Biochemist: The target is 3-dehydroquinate dehydratase: MEHILIDTIHQAMGNTHFIIINPAAFTHTSVALRDAVLSVGIPFIEVHLSNVYAREPFRHHSFFSDKAVGVICGLGADGYEFALIAAARCLQLDTN

The starting minibinder is: SPTRREIVRAIADDPAVTIRLIIQLRSPAADRRREARADERRWPSFRPVRAAILPGGVLVLTFRFAKGADGRFSFVPADGYERVV

This is the structural model for those sequences.
């Protein structure tokens, strides 16, 4: 639900240093979720399980990709692990 | 979008660094079970310290890194998951 995502994003302020987000269909529809993500000022990576560029044209646009640190799509659930590694490297964390 | 330098400076005084994975599930019951199982199998090196399933199929996984005596952050291995409904 959109308002649950928005509340989750707002509650991350002050206690979260990096977000990895898969907003599903809200990727293509939600200005409100975009505004919430940008308002907390936390860097984020956008993830999709599917290759959105191989699907309907309306899926090619994202309300998040222009502000994300990066976008990972088309790699299934492995994409979440890749995003975590990327976020940790962006933060210069020891992942050993 | 903040630069890497801004991000590193923002965490310099924190005792821990938190990364959150936030997922909108499409079919909450089926996807929630699949994501939870993938979490247990796919994260041998980066087990989350907390996993929460919120109303509307919102899954939140929390990962933590702690600052050592040398001032560098290293991954905090979870002893187990805290699951929150």
């Amino acid at each position: 639900m959109e308002h649950i995502l928005i509340d989750t994003i707002h509650q991350a302020m002050g206690n979260t240093h990096f977000i990895i987000i898969n907003p599903a269909a809200f990727t293509h529809t939600s200005v409100a979720l975009r505004d919430a993500v940008l308002s907390v000022g936390i860097p984020f990576i956008e993830v999709h399980l599917s290759n959105v560029y191989a699907r309907e044209p309306f899926r090619h646009h994202s309300f998040f990709s222009d502000k994300a640190v990066g976008v990972i799509c088309g790699l299934g659930a492995d994409g979440y692990e890749f995003a975590l590694i990327a976020a940790a490297r962006c933060l210069q964390l020891d992942t050993n | 979008s903040p630069t890497r330098r801004e991000i590193v400076r923002a965490i310099a005084d924190d005792p821990a660094v938190t990364i959150r994975l936030i997922i909108q599930l499409r079919s909450p019951a089926a996807d929630r079970r699949r994501e939870a199982r993938a979490d247990e199998r796919r994260w041998p090196s980066f087990r989350p310290v907390r996993a929460a399933i919120l109303p509307g199929g919102v899954l939140v996984l929390t990962f933590r890194f702690a600052k050592g005596a040398d001032g560098r952050f290293s991954f905090v291995p979870a002893d187990g998951y805290e699951r929150v409904v």

Where do they meet?

Structural biologist: Every structure and binding outcome here is computed, not measured. The binder's first strand pairs with the target backbone from H17 to N22. Around it, binder side chains cover the target helices bearing I4, L5 and T8, and Y80, L84 and L91, while the fourth strand meets target L93 and D94. Each step modifies the best design so far and is compared with it.

Biochemist: Does R4T with I22Y improve predicted binding?

Structural biologist: No, it is neither better nor worse. In the first helix, T4 keeps arginine's contact with target C90. On the first strand, the larger Y22 reaches beyond target T8 to L5, I9, I19 and I21, but binder Q24 loses target M1 and L5. Neither substitution is kept.

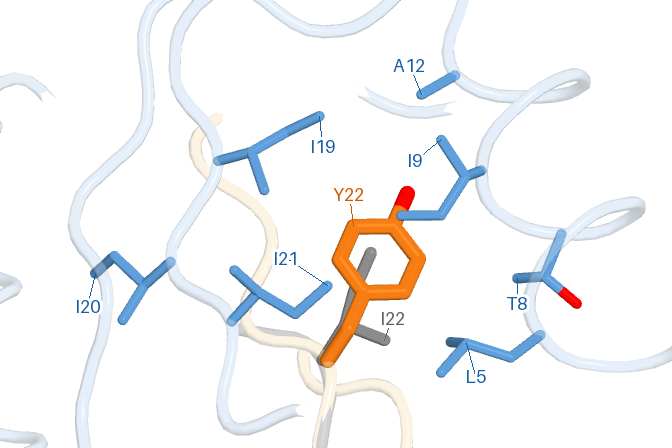
I22Y near target L5, T8, I9, I19 and I21, with the old side chain gray, the new one orange and target residues blue. Here and below, any dashes link polar atoms that lie close in one sampled model; only those that persist from model to model count as bonds in the text.

Biochemist: Would D14H with R20S make modelled binding worse or better?

Structural biologist: Neither, so both are dropped. Loop residue H14 still hydrogen-bonds to target H17 and now rests against it. S20 preserves the strand pairing and bonding to target T16, but no longer reaches N15.

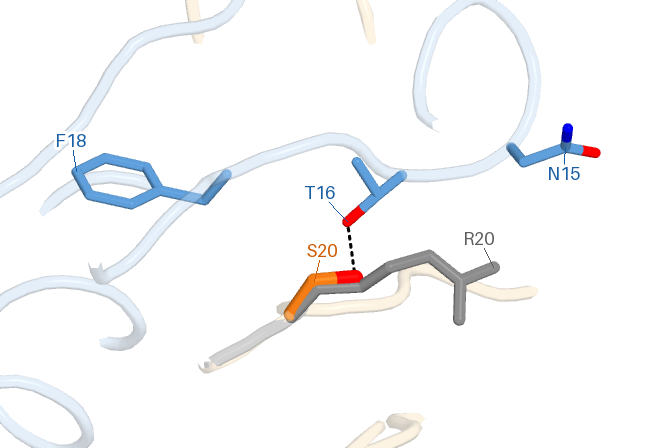
R20S beside target N15, T16 and F18.

Biochemist: With Q24E and R26E, would the binder be expected to hold on more firmly?

Structural biologist: No, about as firmly as before. E24, on the first strand, keeps glutamine's contacts. Loop residue E26 removes a positive charge near target R55 and R59, touches A24 and bonds to the A25 backbone. That looks favorable, yet the pair brings no gain and is left behind.

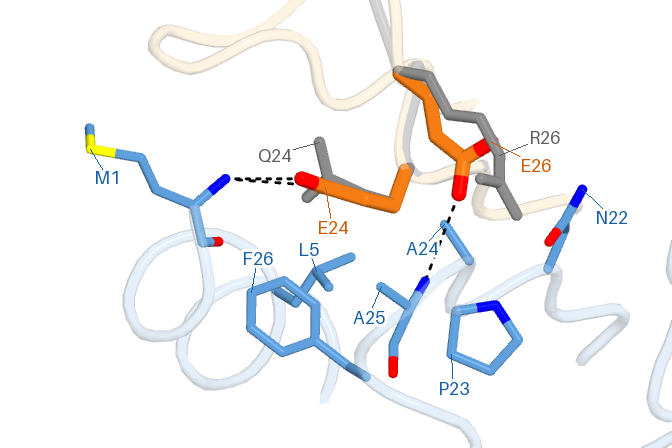
Q24E and R26E near target M1, N22, A24, A25 and F26.

Biochemist: Would I19L with E35M count as affinity-maturing?

Structural biologist: No, predicted affinity stays flat. Binder I19 nestles among target F18, I20, L84, A87 and L91, whereas the differently branched leucine retains only L91. In the second helix, M35 loses glutamate's faint contact with target L49 and Y80. The starting design stands.

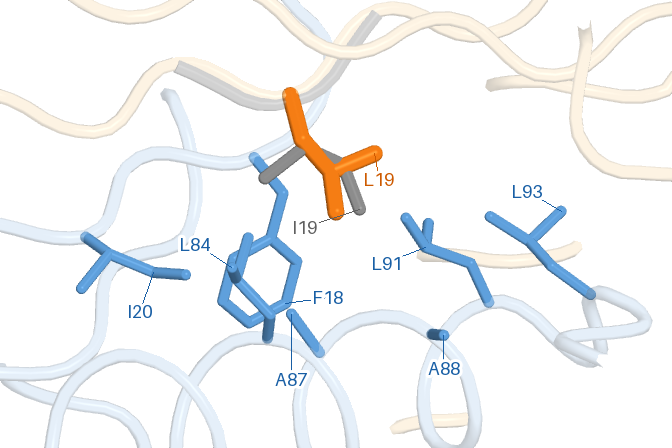
I19L among target F18, I20, L84, A87 and L91.

Biochemist: If the binder carried F75Q, would binding get stronger?

Structural biologist: Yes, it is predicted to strengthen, and F75Q is carried forward. This fourth-strand position loses its backbone hydrogen bond to target D94. Elsewhere, binder T18 pairs with target F18 and binder F46 reaches target A88, while binder I19 loses target L84 and A87. These mixed changes don't clearly explain the gain.

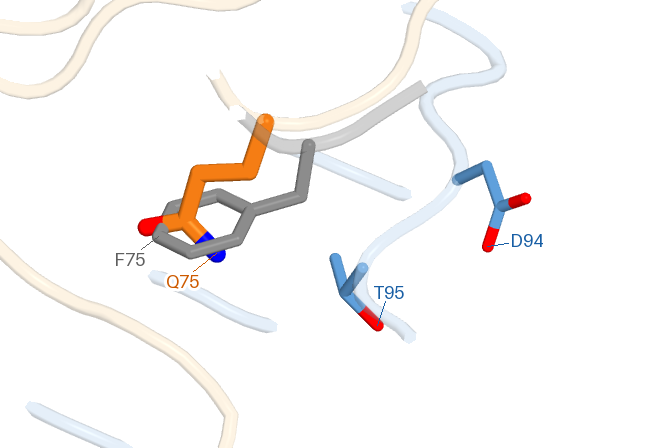
F75Q beside target D94 and T95.

Biochemist: Is R34M predicted to improve on the best design so far?

Structural biologist: No, it is roughly equal and isn't kept. In the second helix, arginine only grazes target L49 and Y80. Methionine settles against that tyrosine, apparently adding little.

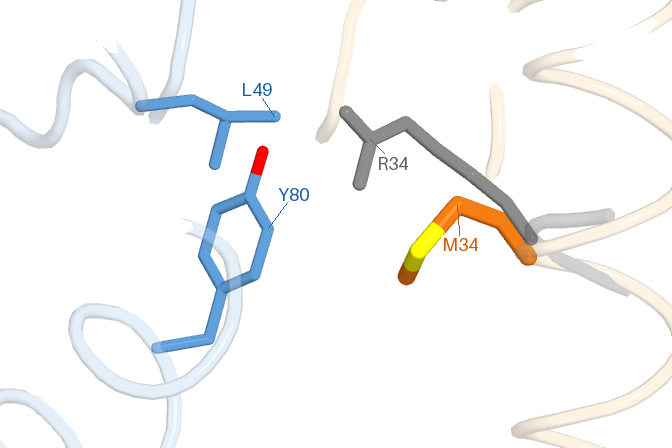
R34M near target L49 and Y80.

Biochemist: Does A16V represent an improvement in computed binding?

Structural biologist: No, it makes no real difference, so alanine stays. At the beginning of the first strand, either side chain merely skims target H17.

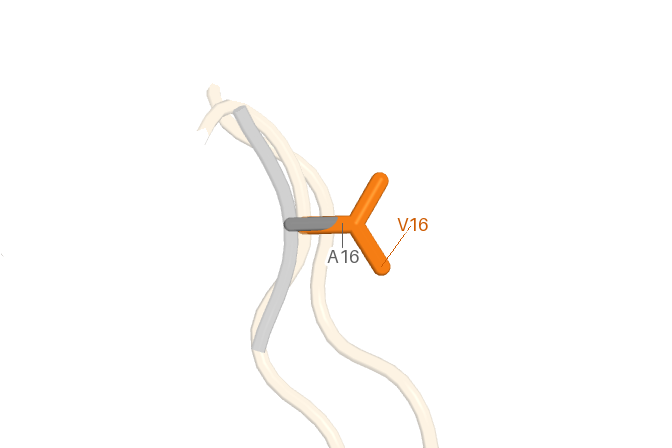
A16V, with no target residue close enough to draw.

Biochemist: Would W43L make the binder worse or better?

Structural biologist: Better, by prediction, and it joins F75Q. In this loop, leucine covers target Y80, E81 and L84 just as tryptophan does. Binder D39, R42 and P44 now meet target Y80, A77 and E81, respectively, suggesting that the smaller side chain lets its neighbors approach the helix.

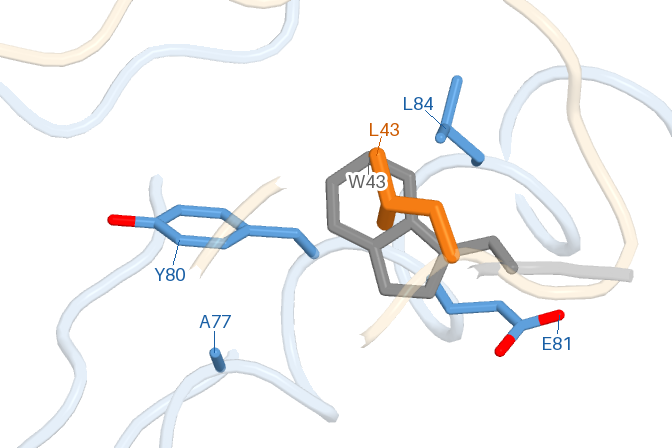
W43L against target A77, Y80, E81 and L84.

Biochemist: Would V17I with F46N give a firmer hold?

Structural biologist: No, the modelled hold is less firm, and both are discarded. On the first strand, I17 keeps valine's contacts with target H17 and L93. Loop residue F46 lies across target E81, L84, I85 and T95, but polar asparagine finds no stable partner. That loss is the likelier cause, though this step doesn't isolate it.

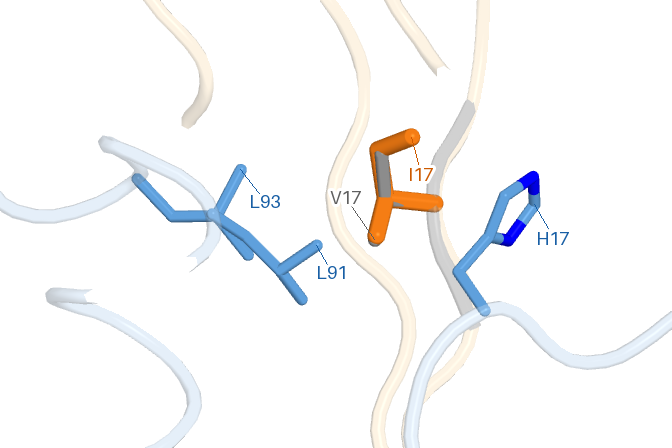
V17I beside target H17, L91 and L93.

Biochemist: Would I7L with S74R mature affinity?

Structural biologist: Yes, predicted affinity rises, and both are retained. In the first helix, L7 keeps target P43 but gives up C90 and L91. On the fourth strand, where serine hardly reaches target D94, R74 forms a salt bridge to it, and binder R72 joins in. Charge pairing plausibly helps, although the leucine may contribute too.

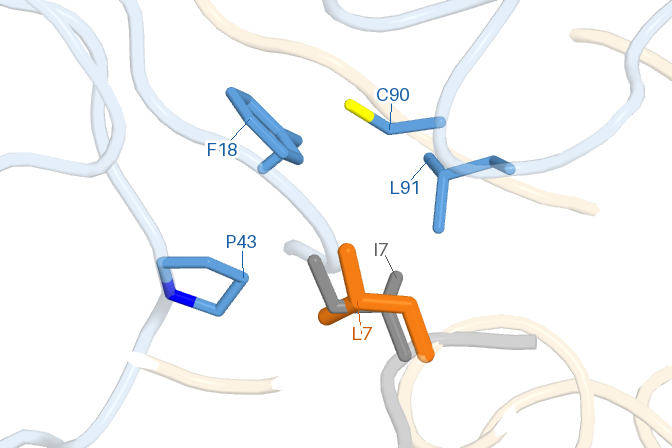
I7L near target F18, P43, C90 and L91.

Biochemist: Would I22R strengthen binding?

Structural biologist: No, computed binding stays about the same, so isoleucine remains. Arginine replaces packing against target T8 with a hydrogen bond and reaches I9 and I21. Binder Q24 meanwhile loses target M1, L5 and N22, perhaps a trade-off like that with tyrosine here.

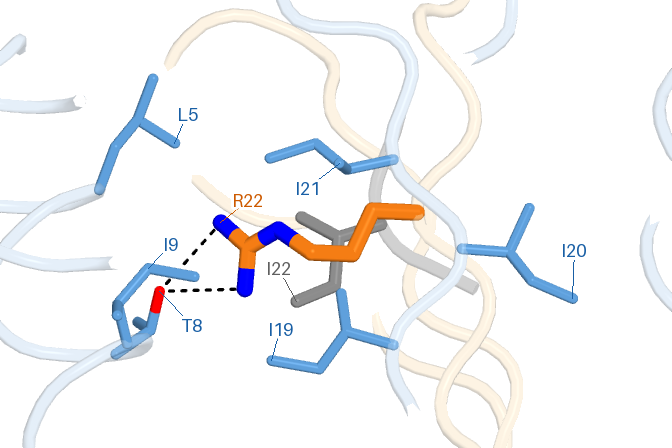
I22R near target L5, T8, I9 and I21.

Biochemist: Is R42M predicted to be an improvement?

Structural biologist: No, it is a setback and isn't adopted. From the second helix, R42 touches target A77 and forms a salt bridge with D78. Methionine contacts target A77 and Y80 but cannot pair with the acid, which suggests that the charge matters.

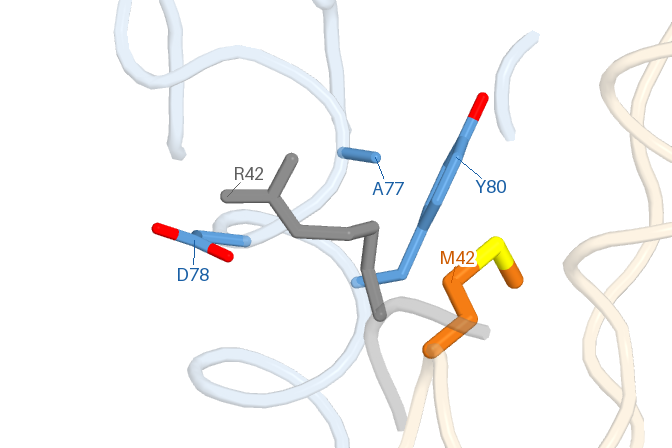
R42M beside target A77, D78 and Y80.

Biochemist: Does R42E with R74P improve binding?

Structural biologist: No, the prediction is a large regression, so both arginines stay. Neither replacement keeps a steady contact, and the salt bridges to target D78 and D94 vanish, including that from binder R72. Glutamate may repel target D78 and proline may distort the binder strand, but their effects can't be separated.

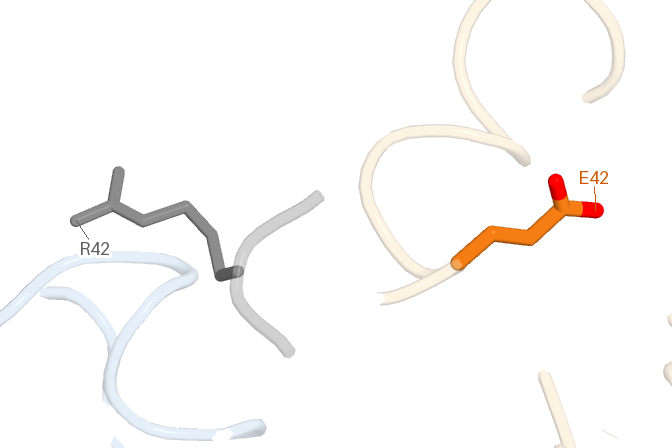
R42E, with the old binder laid onto the new pose and no target residue close enough to draw.

Biochemist: Would F46G leave predicted binding worse or better?

Structural biologist: Far worse, and it is rejected. Glycine has no side chain to cover target E81, L84, I85 and T95, and a new salt bridge from binder R47 to target E81 doesn't compensate. Together with the asparagine variant, this points to F46 as a hydrophobic anchor.

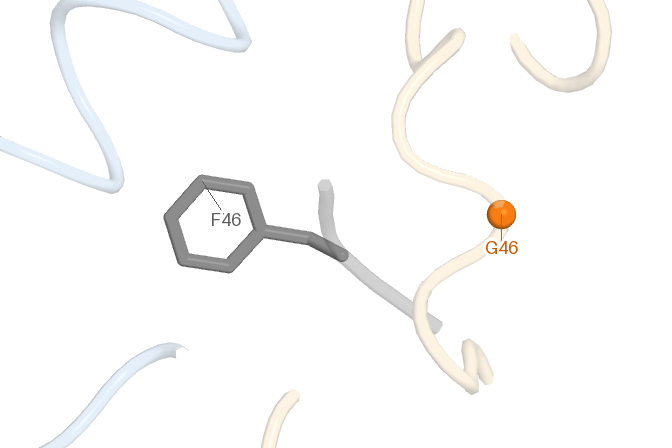
F46G, with the old binder overlaid on the new pose and no target residue near enough to show.

Biochemist: With T18A and P55F, would the binder hold on more firmly?

Structural biologist: No, far less firmly in the model, so neither is kept. On the first strand, A18 preserves the backbone bonds to target H17 and F18, and loop residue F55 touches target I4 as proline does. Binder Q24, R26 and D39 lose target M1, A24 and Y80, respectively, but contacts at the substituted positions don't explain the drop.

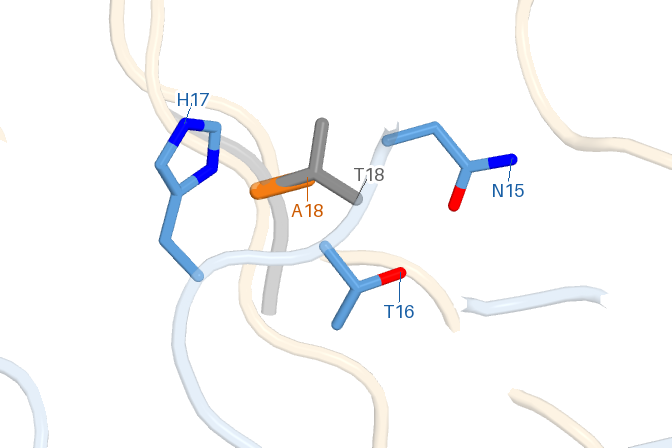
T18A beside target N15, T16 and H17.

Biochemist: Would R4A be an affinity-maturing change?

Structural biologist: No, expected affinity is level, and R4 stays. Arginine leans on target R89 and C90, while alanine just brushes C90, so that packing seems dispensable.

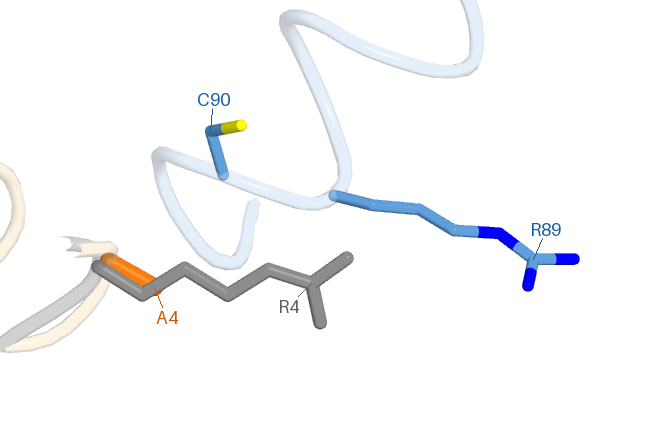
R4A near target R89 and C90.

Biochemist: If the binder carried R74N, would binding get stronger?

Structural biologist: No, it is predicted to weaken, so R74 remains. Short, neutral asparagine loses the salt bridge and scarcely meets target D94. Since binder L7 is unchanged, this supports a contribution from the arginine itself.

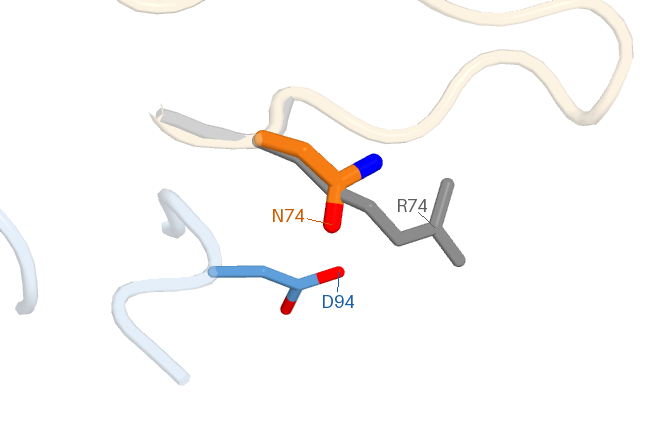
R74N beside target D94.

Biochemist: Is I19S predicted to improve on the best design so far?

Structural biologist: No, it is far worse and is set aside. Binder I19 rests against target F18 in a hydrophobic patch, where a small polar serine is probably a poor fit. The variant can't be placed reliably on the target, so its contacts are unknown.

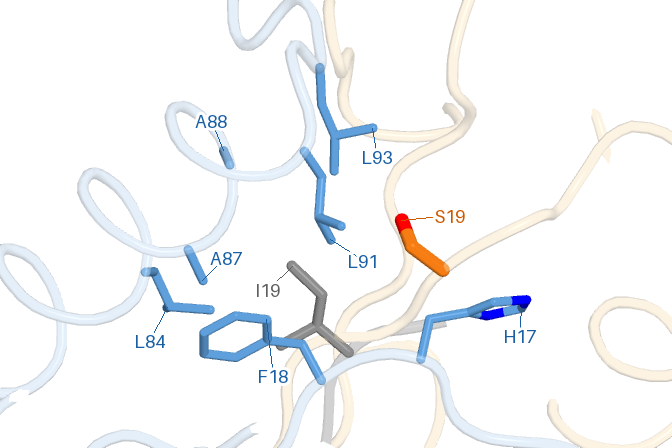
I19S laid onto the earlier design's pose, near target F18, L84, A87 and L91.

Biochemist: Does Q75F represent an improvement in modelled binding?

Structural biologist: No, it is neither better nor worse, and Q75 stays. Phenylalanine turns a glancing contact with target D94 back into a backbone hydrogen bond, while bonds from binder T18 to target F18 and binder S45 to target E81 are lost. Glutamine's earlier advantage may depend on the surrounding sequence.

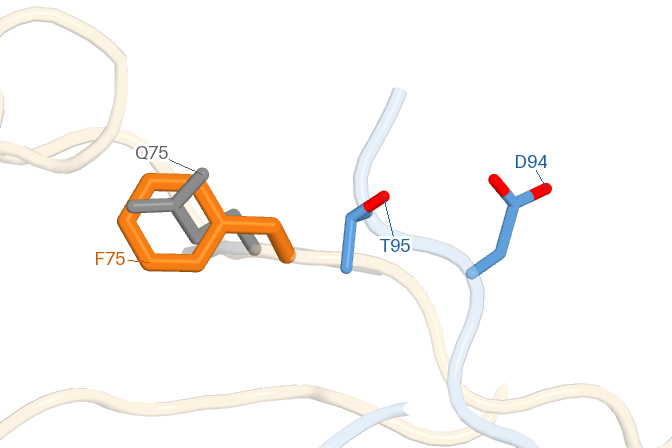
Q75F beside target D94 and T95.

Biochemist: Which design is best overall?

Structural biologist: The one carrying I7L, W43L, S74R and F75Q. It is predicted to bind far better than the start, with a confidently modelled interface.

Its sequence is: SPTRRELVRAIADDPAVTIRLIIQLRSPAADRRREARADERRLPSFRPVRAAILPGGVLVLTFRFAKGADGRFRQVPADGYERVV

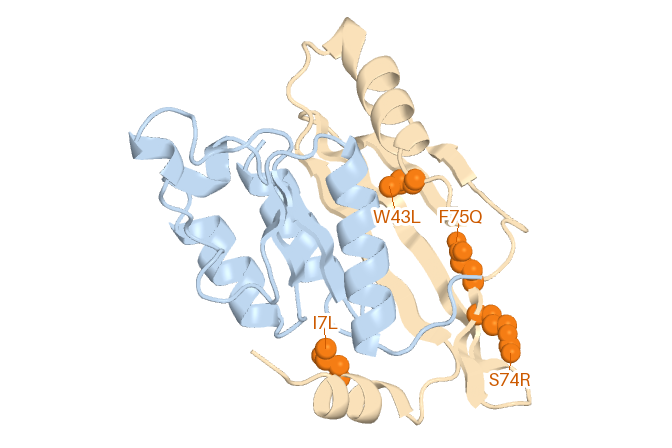
The final complex, with the target pale blue, the binder pale orange and side chains that differ from the start as orange spheres.

Biochemist: What does this target want from a binder?

Structural biologist: The predictions favor a strand paired along target H17 to N22, with a hydrophobic residue at binder position 19, where isoleucine serves and leucine appears tolerated. Against the target helix around Y80 and L84, they favor phenylalanine at binder position 46 and leucine over tryptophan at 43. They also favor arginines at binder positions 42 and 74, facing target D78 and D94.

They disfavor removing those charges, putting small or polar residues at binder positions 19 and 46, and combining T18A with P55F. Binder position 4 looks permissive, and extra contact from positions 22 or 34 brings no predicted benefit.